The starting design is an 87-residue helical minibinder set against a DUF1857 domain-containing protein from Neisseriales. All structures and effects on binding described here come from computational prediction, not from experiment.

Target sequence: MIFEHLVEINDPNNPMLTTLTPAQVWRGLMWRAEKPQDFQEDITELEIIEQGDDFLVREFALGKLNIRDHIEWDTGREIIYDTQPNDQHGGGVLTMRLEQPEPLHLFVRFIYRTSLPETATPGSEAAEDAYYASYVKSAYQEADIDTVRRIRELAAAGLLGKD

Starting design: LTIEERGKLALNAVDIFLDFSETSGVSEEDLEKIRSILAEKEEAHKKGEITSEDIREMARLLIEIAQKYGTAVRVHLPRMIDPFADN

Backbone model:
Amino acid sequence: MIFEHLVEINDPNNPMLTTLTPAQVWRGLMWRAEKPQDFQEDITELEIIEQGDDFLVREFALGKLNIRDHIEWDTGREIIYDTQPNDQHGGGVLTMRLEQPEPLHLFVRFIYRTSLPETATPGSEAAEDAYYASYVKSAYQEADIDTVRRIRELAAAGLLGKD
Amino acid sequence: LTIEERGKLALNAVDIFLDFSETSGVSEEDLEKIRSILAEKEEAHKKGEITSEDIREMARLLIEIAQKYGTAVRVHLPRMIDPFADN
């Protein structure tokens, strides 16, 4: 399954949204990569295994789950999380892409690549596969909205610069 | 993956979900549902009798409880769902 979710950051017609710059949002996305415990409290035992100019490899615990990510980025444009499968979970790929289709509109596109079926197959199992996919998509959407809310909190605290 | 391997992953997911649920305010009634299905399906797995329906039954229960008890439980479940949906 490939699932995309576009989250609005700036909308000039919505006065309830504090305007963020592309650089502020990018620093927030990088913060999630480097300090994931600030986005998810249940993360413990964070260790940076390897780091370069445009990638890092990290390990951490999420409750009993052991997570190992290979993360690559193109500065100011996108971050790709490649979670290594293990005996506890199947892993997956999450891309976060910063998009500005118009000068006053800023978005983050979240792109999930999983082994889940995208469409129902004819037969007794088709409804169950569609149910699982629908639940997972809903959970991803909630996680994405929470990620953006945490970025806004960091910005409001003055932690993402003023650009 | 074979059905036996998928069954092992699903059982691991249920066990991890149980531990998380015990500290997340899940009711004792719902915790007992998780414990009961874990015990039943572990026994089936030991006998080489676990089926795709057993795996789906486990996934259905976990999704039901995750939806009932909120975001923290839901965040953990998406990372575990691949064993239940992998063909």
């Amino acid at each position: 399954m490939i699932f995309e979710h576009l989250v609005e950051i700036n909308d000039p017609n919505n006065p309830m949204l504090t305007t963020l710059t592309p650089a502020q949002v990018w620093r927030g996305l990088m913060w999630r990569a480097e300090k994931p415990q600030d986005f998810q409290e249940d993360i413990t035992e964070l260790e940076i295994i390897e780091q370069g100019d445009d990638f890092l490899v990290r390990e951490f615990a999420l409750g009993k789950l052991n997570i190992r990510d290979h993360i690559e980025w193109d500065t100011g444009r996108e971050i790709i999380y490649d979670t290594q499968p293990n005996d506890q979970h199947g892993g997956g790929v999450l891309t976060m892409r910063l998009e500005q289709p118009e000068p006053l509109h800023l978005f983050v596109r979240f792109i999930y690549r999983t082994s889940l079926p995208e469409t129902a197959t004819p037969g007794s199992e088709a409804a169950e596969d569609a149910y699982y996919a629908s639940y997972v998509k809903s959970a991803y959407q909630e996680a994405d909205i929470d990620t953006v809310r945490r970025i806004r909190e960091l910005a409001a605290a003055g932690l993402l610069g003023k650009d | 993956l074979t059905i036996e391997e998928r069954g092992k992953l699903a059982l691991n997911a249920v066990d991890i979900f149980l531990d998380f649920s015990e500290t997340s305010g899940v009711s004792e009634e719902d915790l007992e549902k998780i414990r009961s299905i874990l015990a039943e399906k572990e026994e089936a797995h030991k006998k080489g009798e676990i089926t795709s329906e057993d795996i789906r039954e486990m996934a259905r229960l976990l999704i039901e409880i995750a939806q009932k008890y909120g975001t923290a439980v839901r965040v953990h479940l998406p990372r575990m769902i691949d064993p239940f949906a992998d063909n």

Binder helices 3 and 4 lie along a helical stretch of the target, with binder Ile63 nestled among target Tyr131, Tyr132 and Tyr135. Binder arginines form salt bridges on either side, to target Glu125 and Glu128 at one end and Glu142 at the other. Binder helix 1 covers a second patch around target Lys64, Leu65 and Gln88.

The first variant changes threonine 71 to isoleucine and leucine 77 to phenylalanine, both in helix 4, and ranks worse than the start. Originally, binder Thr71 grazes target Glu142 and binder Leu77 rests on target Tyr135. The variant cannot be placed reliably on the target, so neither substitution can be singled out.

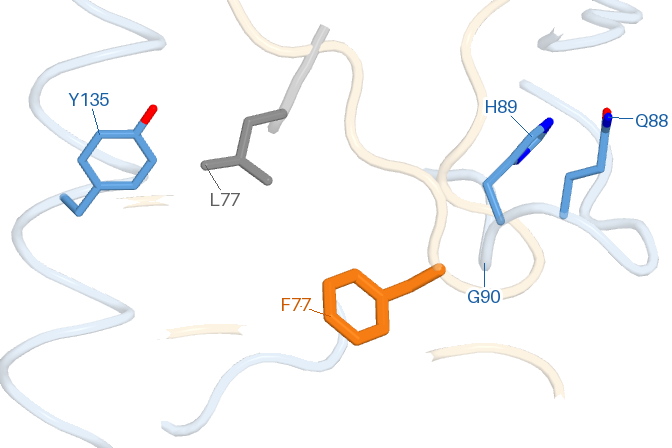
Leucine 77 to phenylalanine, overlaid on the earlier pose, with the old side chain in gray, the new one in orange and target Gln88, His89, Gly90 and Tyr135 in blue. Only one of the repeated predictions is pictured each time, with dashes for its possible hydrogen bonds; the text counts only contacts that most of the models share.

Changing isoleucine 63 to leucine in helix 3 weakens predicted binding. The packing against target Tyr131, Tyr132 and Tyr135 gives way to an uncertain pose. Since the two side chains match in size and are both hydrophobic, the tyrosines probably favor the shape of isoleucine, which branches closer to the backbone.

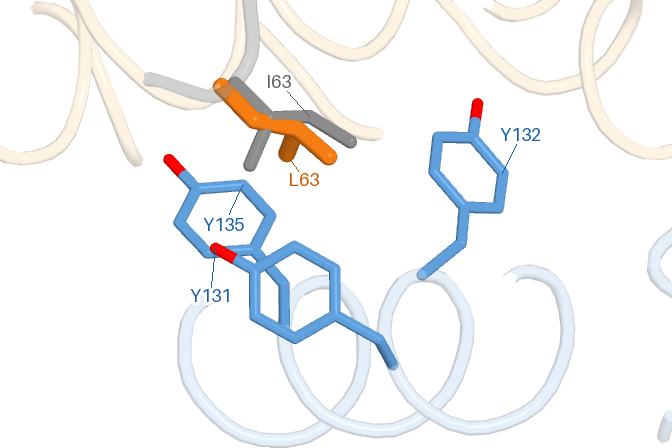
Isoleucine 63 to leucine beside target Tyr131, Tyr132 and Tyr135.

A variant combining arginine 56 to threonine, isoleucine 63 to leucine and alanine 85 to glutamine also ranks worse. In the start, Arg56 of binder helix 3 pairs with target Glu125, and Ala85 in the binder's tail brushes target Leu116. No dependable pose emerges, and binder Leu63 may be enough to explain that.

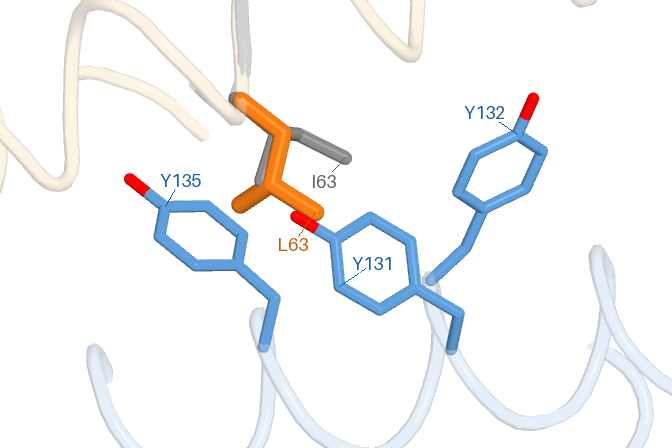
Isoleucine 63 to leucine, overlaid on the earlier pose, with target Tyr131, Tyr132 and Tyr135.

With arginine 56 to lysine and glutamine 67 to tryptophan, predicted binding is weaker. Gln67, in binder helix 3, hydrogen-bonds to target Tyr131 and lies against Tyr135, whereas the new contacts are uncertain. Lysine keeps the positive charge, which makes the bulky tryptophan the likelier cause, though it is not isolated.

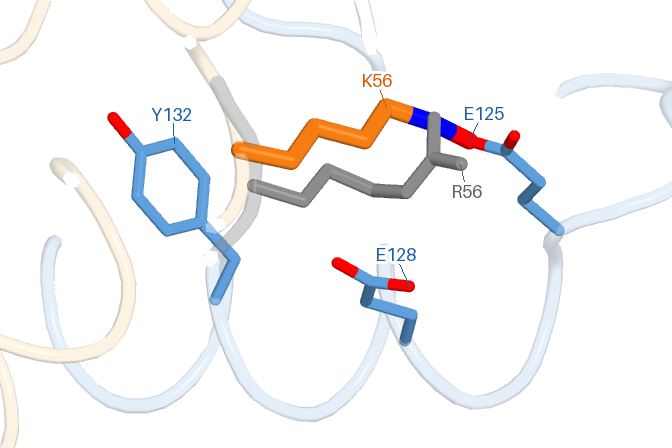
Arginine 56 to lysine near target Glu125, Glu128 and Tyr132.

On its own, glutamine 67 to tyrosine ranks worse, and the start remains the best design so far. Again the binder has no well-defined placement. The space beside target Tyr131 and Tyr135 seems to suit a slim, flexible amide better than an aromatic ring.

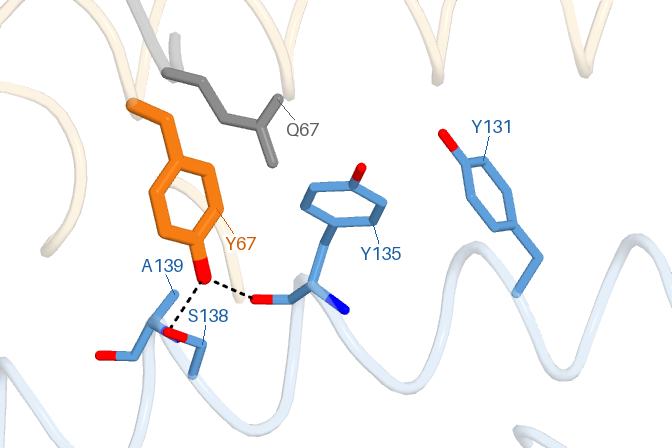
Glutamine 67 to tyrosine with target Tyr131, Tyr135, Ser138 and Ala139.

Substituting methionine 80 to leucine in helix 4 leaves predicted binding essentially unchanged. The methionine has no consistent partner on the target, while the leucine reaches target Leu65. This added hydrophobic contact brings no clear benefit, and the variant is not carried forward.

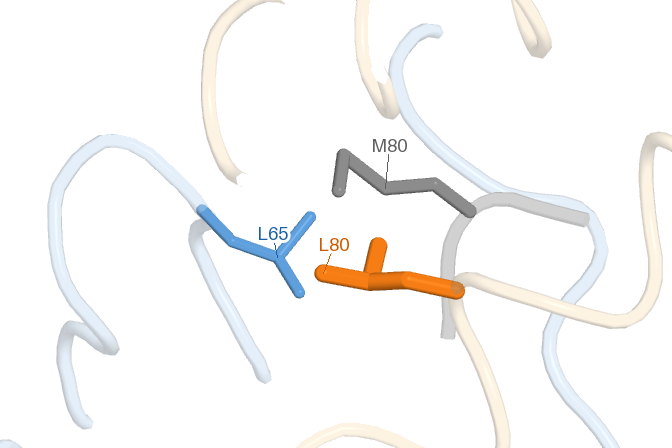
Methionine 80 to leucine next to target Leu65.

Together, alanine 59 to glycine, methionine 80 to leucine and isoleucine 81 to methionine rank far better than the start. In binder helix 3, Ala59 presses on target Tyr132, which Gly59 only skims. In helix 4, Met81 keeps the isoleucine's contact with target Val136 and extends to Tyr132, while binder Leu80 makes only glancing contacts. Hydrogen bonds appear from binder Thr71 to target Glu142 and from the binder Arg74 backbone to target Tyr135, which binder Pro78 now also touches.

Removing a methyl group and adding a longer, flexible side chain may let the helices settle around target Tyr132. Binder Leu80 is neutral alone, but the individual contributions here cannot be separated. This variant becomes the best design so far, and all three substitutions are kept.

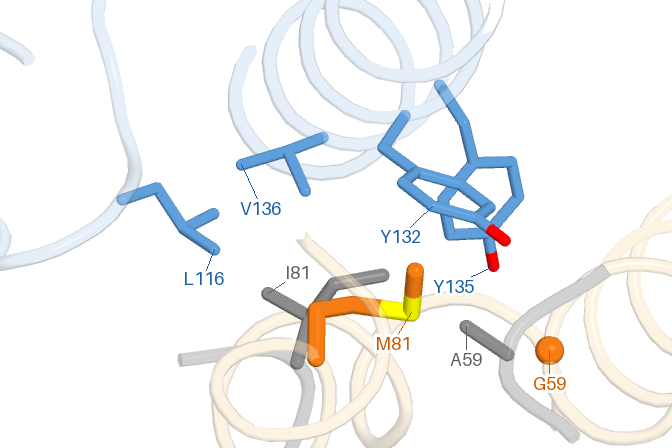
Isoleucine 81 to methionine and alanine 59 to glycine among target Leu116, Tyr132, Tyr135 and Val136.

On this background, aspartate 15 to tyrosine with glycine 59 to valine makes predicted binding far weaker. In binder helix 1, Tyr15 replaces a salt bridge to target Lys64 with a hydrogen bond and packing. Binder Val59 bears on target Tyr132, and the hydrogen bonds from the binder Arg56 backbone to that tyrosine and from binder Thr71 to target Glu142 disappear. Lost charge pairing or crowding by valine could be responsible, even though binder Asp19 takes over the salt bridge.

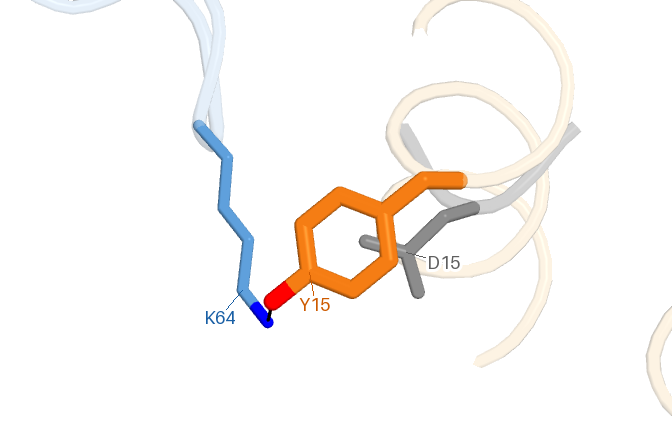
Aspartate 15 to tyrosine beside target Lys64.

Two helix 4 substitutions, arginine 79 to methionine and phenylalanine 84 to isoleucine, rank far worse than the best design so far. Binder residue 79 shifts from target Leu65 to Ile67 and His89, and binder Ile84 still meets target Tyr132. Elsewhere, the binder loses its Thr71 hydrogen bond to target Glu142 and a tail contact with target Pro117. Isoleucine may cover the tyrosine less well than a ring does, but the contacts do not clearly explain so large a drop.

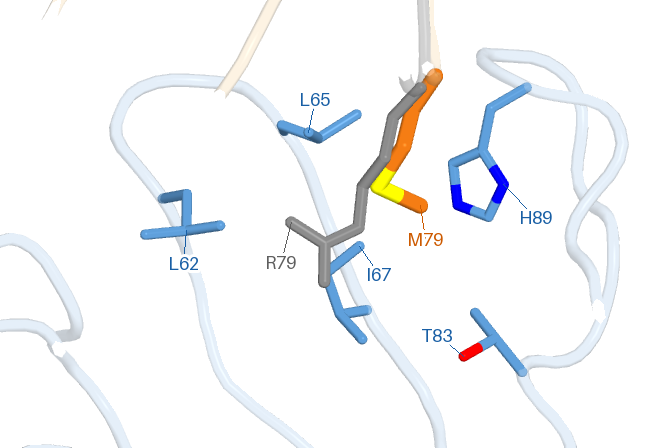
Arginine 79 to methionine with target Leu62, Leu65, Ile67 and His89.

Predicted binding is also weaker for leucine 9 to threonine, leucine 77 to methionine and arginine 79 to methionine. Binder residue 9, in helix 1, stays at the fringe near target Asp87, and binder Met77 retains the contact with target Tyr135. Binder Met79 spreads over target Leu65, Ile67 and His89. That wider reach apparently fails to offset other changes, which include binder Pro78 leaving target Tyr135 and binder Asn87 leaving target Pro117.

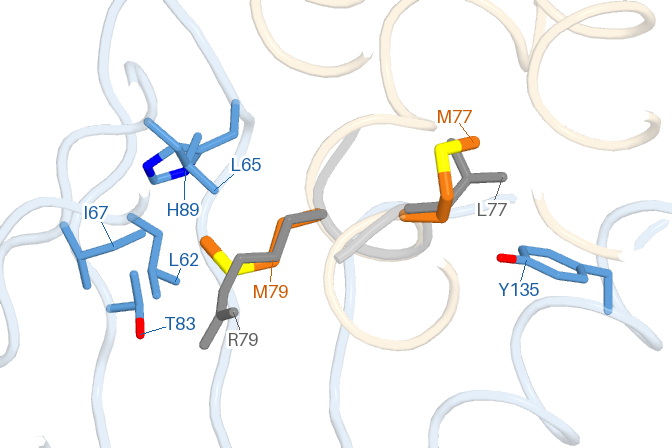
Arginine 79 to methionine and leucine 77 to methionine with target Leu65, Ile67, His89 and Tyr135.

The pairing of phenylalanine 20 to methionine and arginine 56 to glutamate ranks better. In binder helix 1, Phe20 makes no stable contact, whereas Met20 lies against target Leu62 and Leu65. Binder Glu56 gives up the salt bridge and puts a negative charge near target Glu125 and Glu128. The new hydrophobic packing plausibly outweighs this repulsion, although neither substitution is tested alone. Both pass into the best design so far.

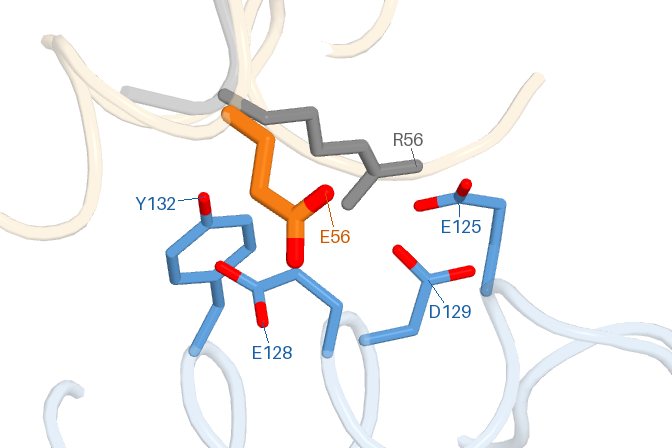
Arginine 56 to glutamate near target Glu125, Glu128, Asp129 and Tyr132.

Changing glutamate 56 to histidine makes predicted binding stronger still, and the substitution is kept. Histidine maintains contact with target Glu128 without the like charge, and it both lies against and hydrogen-bonds to target Tyr132. Relief of repulsion and a closer fit to the tyrosine are the likely reasons. Farther away, binder Asp82 gains a hydrogen bond to the backbone of target Leu116.

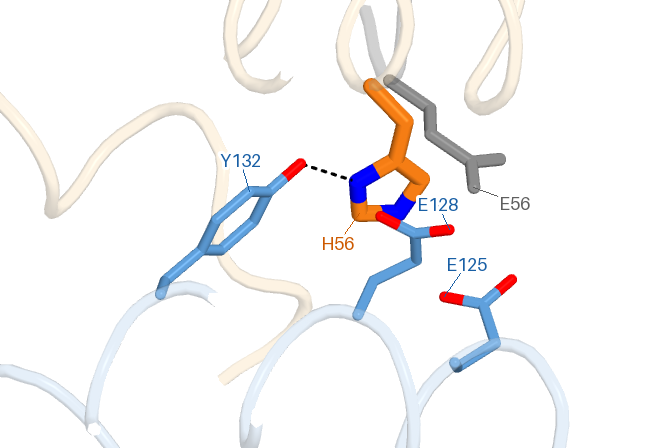
Glutamate 56 to histidine with target Glu125, Glu128 and Tyr132.

A variant carrying phenylalanine 84 to isoleucine and aspartate 86 to tyrosine ranks far worse. Binder Ile84 scarcely reaches target Tyr132, on which the phenylalanine rests. In the binder's tail, Asp86 sits near the like charges of target Glu125 and Asp129 but hydrogen-bonds to the latter through its backbone, while Tyr86 lies on target Pro117 instead. Removing the repulsion apparently does not make up for the lost ring packing, the lost hydrogen bond or both.

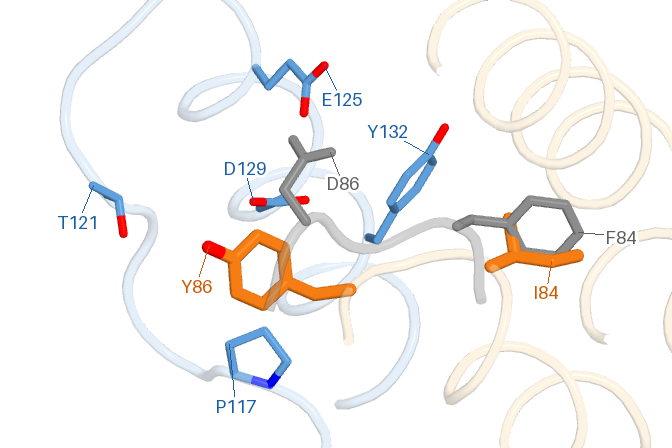
Aspartate 86 to tyrosine and phenylalanine 84 to isoleucine with target Pro117, Glu125, Asp129 and Tyr132.

The single substitution arginine 79 to tyrosine gives weaker predicted binding. Arginine here touches target Ile67, and tyrosine adds target Leu62, Leu65 and His89. However, binder Met20 loses target Leu62, and binder Asp19 loses its hydrogen bond to the target Lys64 backbone. The ring may gain its contacts at the expense of helix 1.

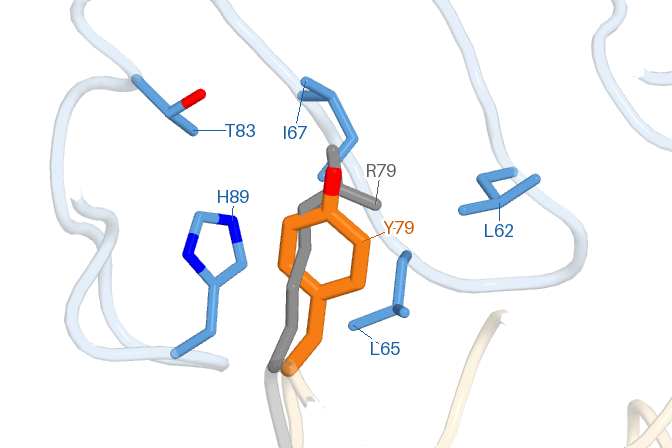
Arginine 79 to tyrosine among target Leu62, Leu65, Ile67 and His89.

With isoleucine 63 to tryptophan, the design ranks far worse. The fit against target Tyr131, Tyr132 and Tyr135 is replaced by no reliable pose. The indole is probably too large for a site where even the reshaping to leucine is disfavored.

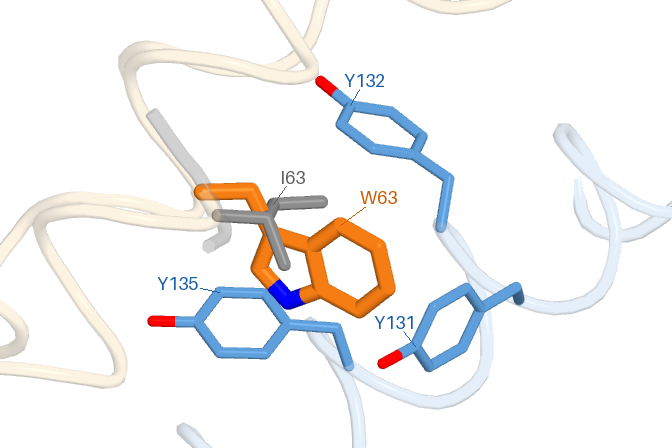
Isoleucine 63 to tryptophan beside target Tyr131, Tyr132 and Tyr135.

The best design overall differs from the start by Met20, His56, Gly59, Leu80 and Met81. It ranks far better than the start, and its interface is predicted with confidence.

Final design: LTIEERGKLALNAVDIFLDMSETSGVSEEDLEKIRSILAEKEEAHKKGEITSEDIHEMGRLLIEIAQKYGTAVRVHLPRLMDPFADN

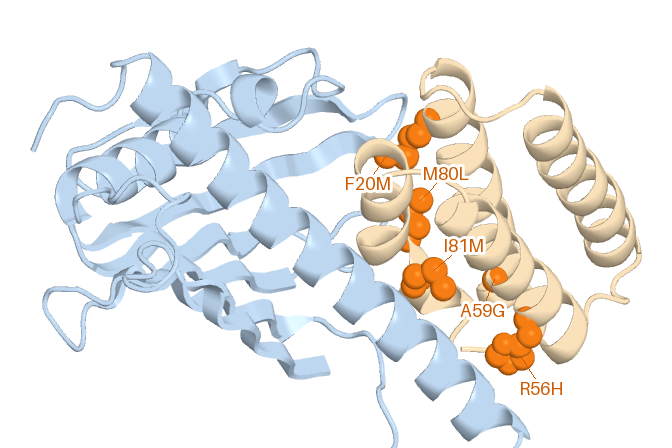
The whole final complex, with the target in pale blue, the binder in pale orange and the side chains that differ from the start as orange spheres.

The predictions favor a binder shaped closely around target Tyr131, Tyr132 and Tyr135. Single substitutions support isoleucine at binder position 63, glutamine over tyrosine at 67, and a hydrogen-bonding histidine over glutamate at 56, beside the target's acidic patch. Combined substitutions suggest, less firmly, a minimal residue at binder position 59, a flexible hydrophobic one at 81 and an aromatic ring at 84, all around target Tyr132. At the second patch, they point to an acidic residue at binder position 15 for target Lys64 and a methionine at binder position 20 for target Leu62 and Leu65.

The predictions disfavor aromatic bulk at binder positions 63 and 67, and every variant that replaces binder Arg79 ranks worse, even when the replacement touches more of the target. Added contact is best avoided where it disturbs packing and hydrogen bonds already in place.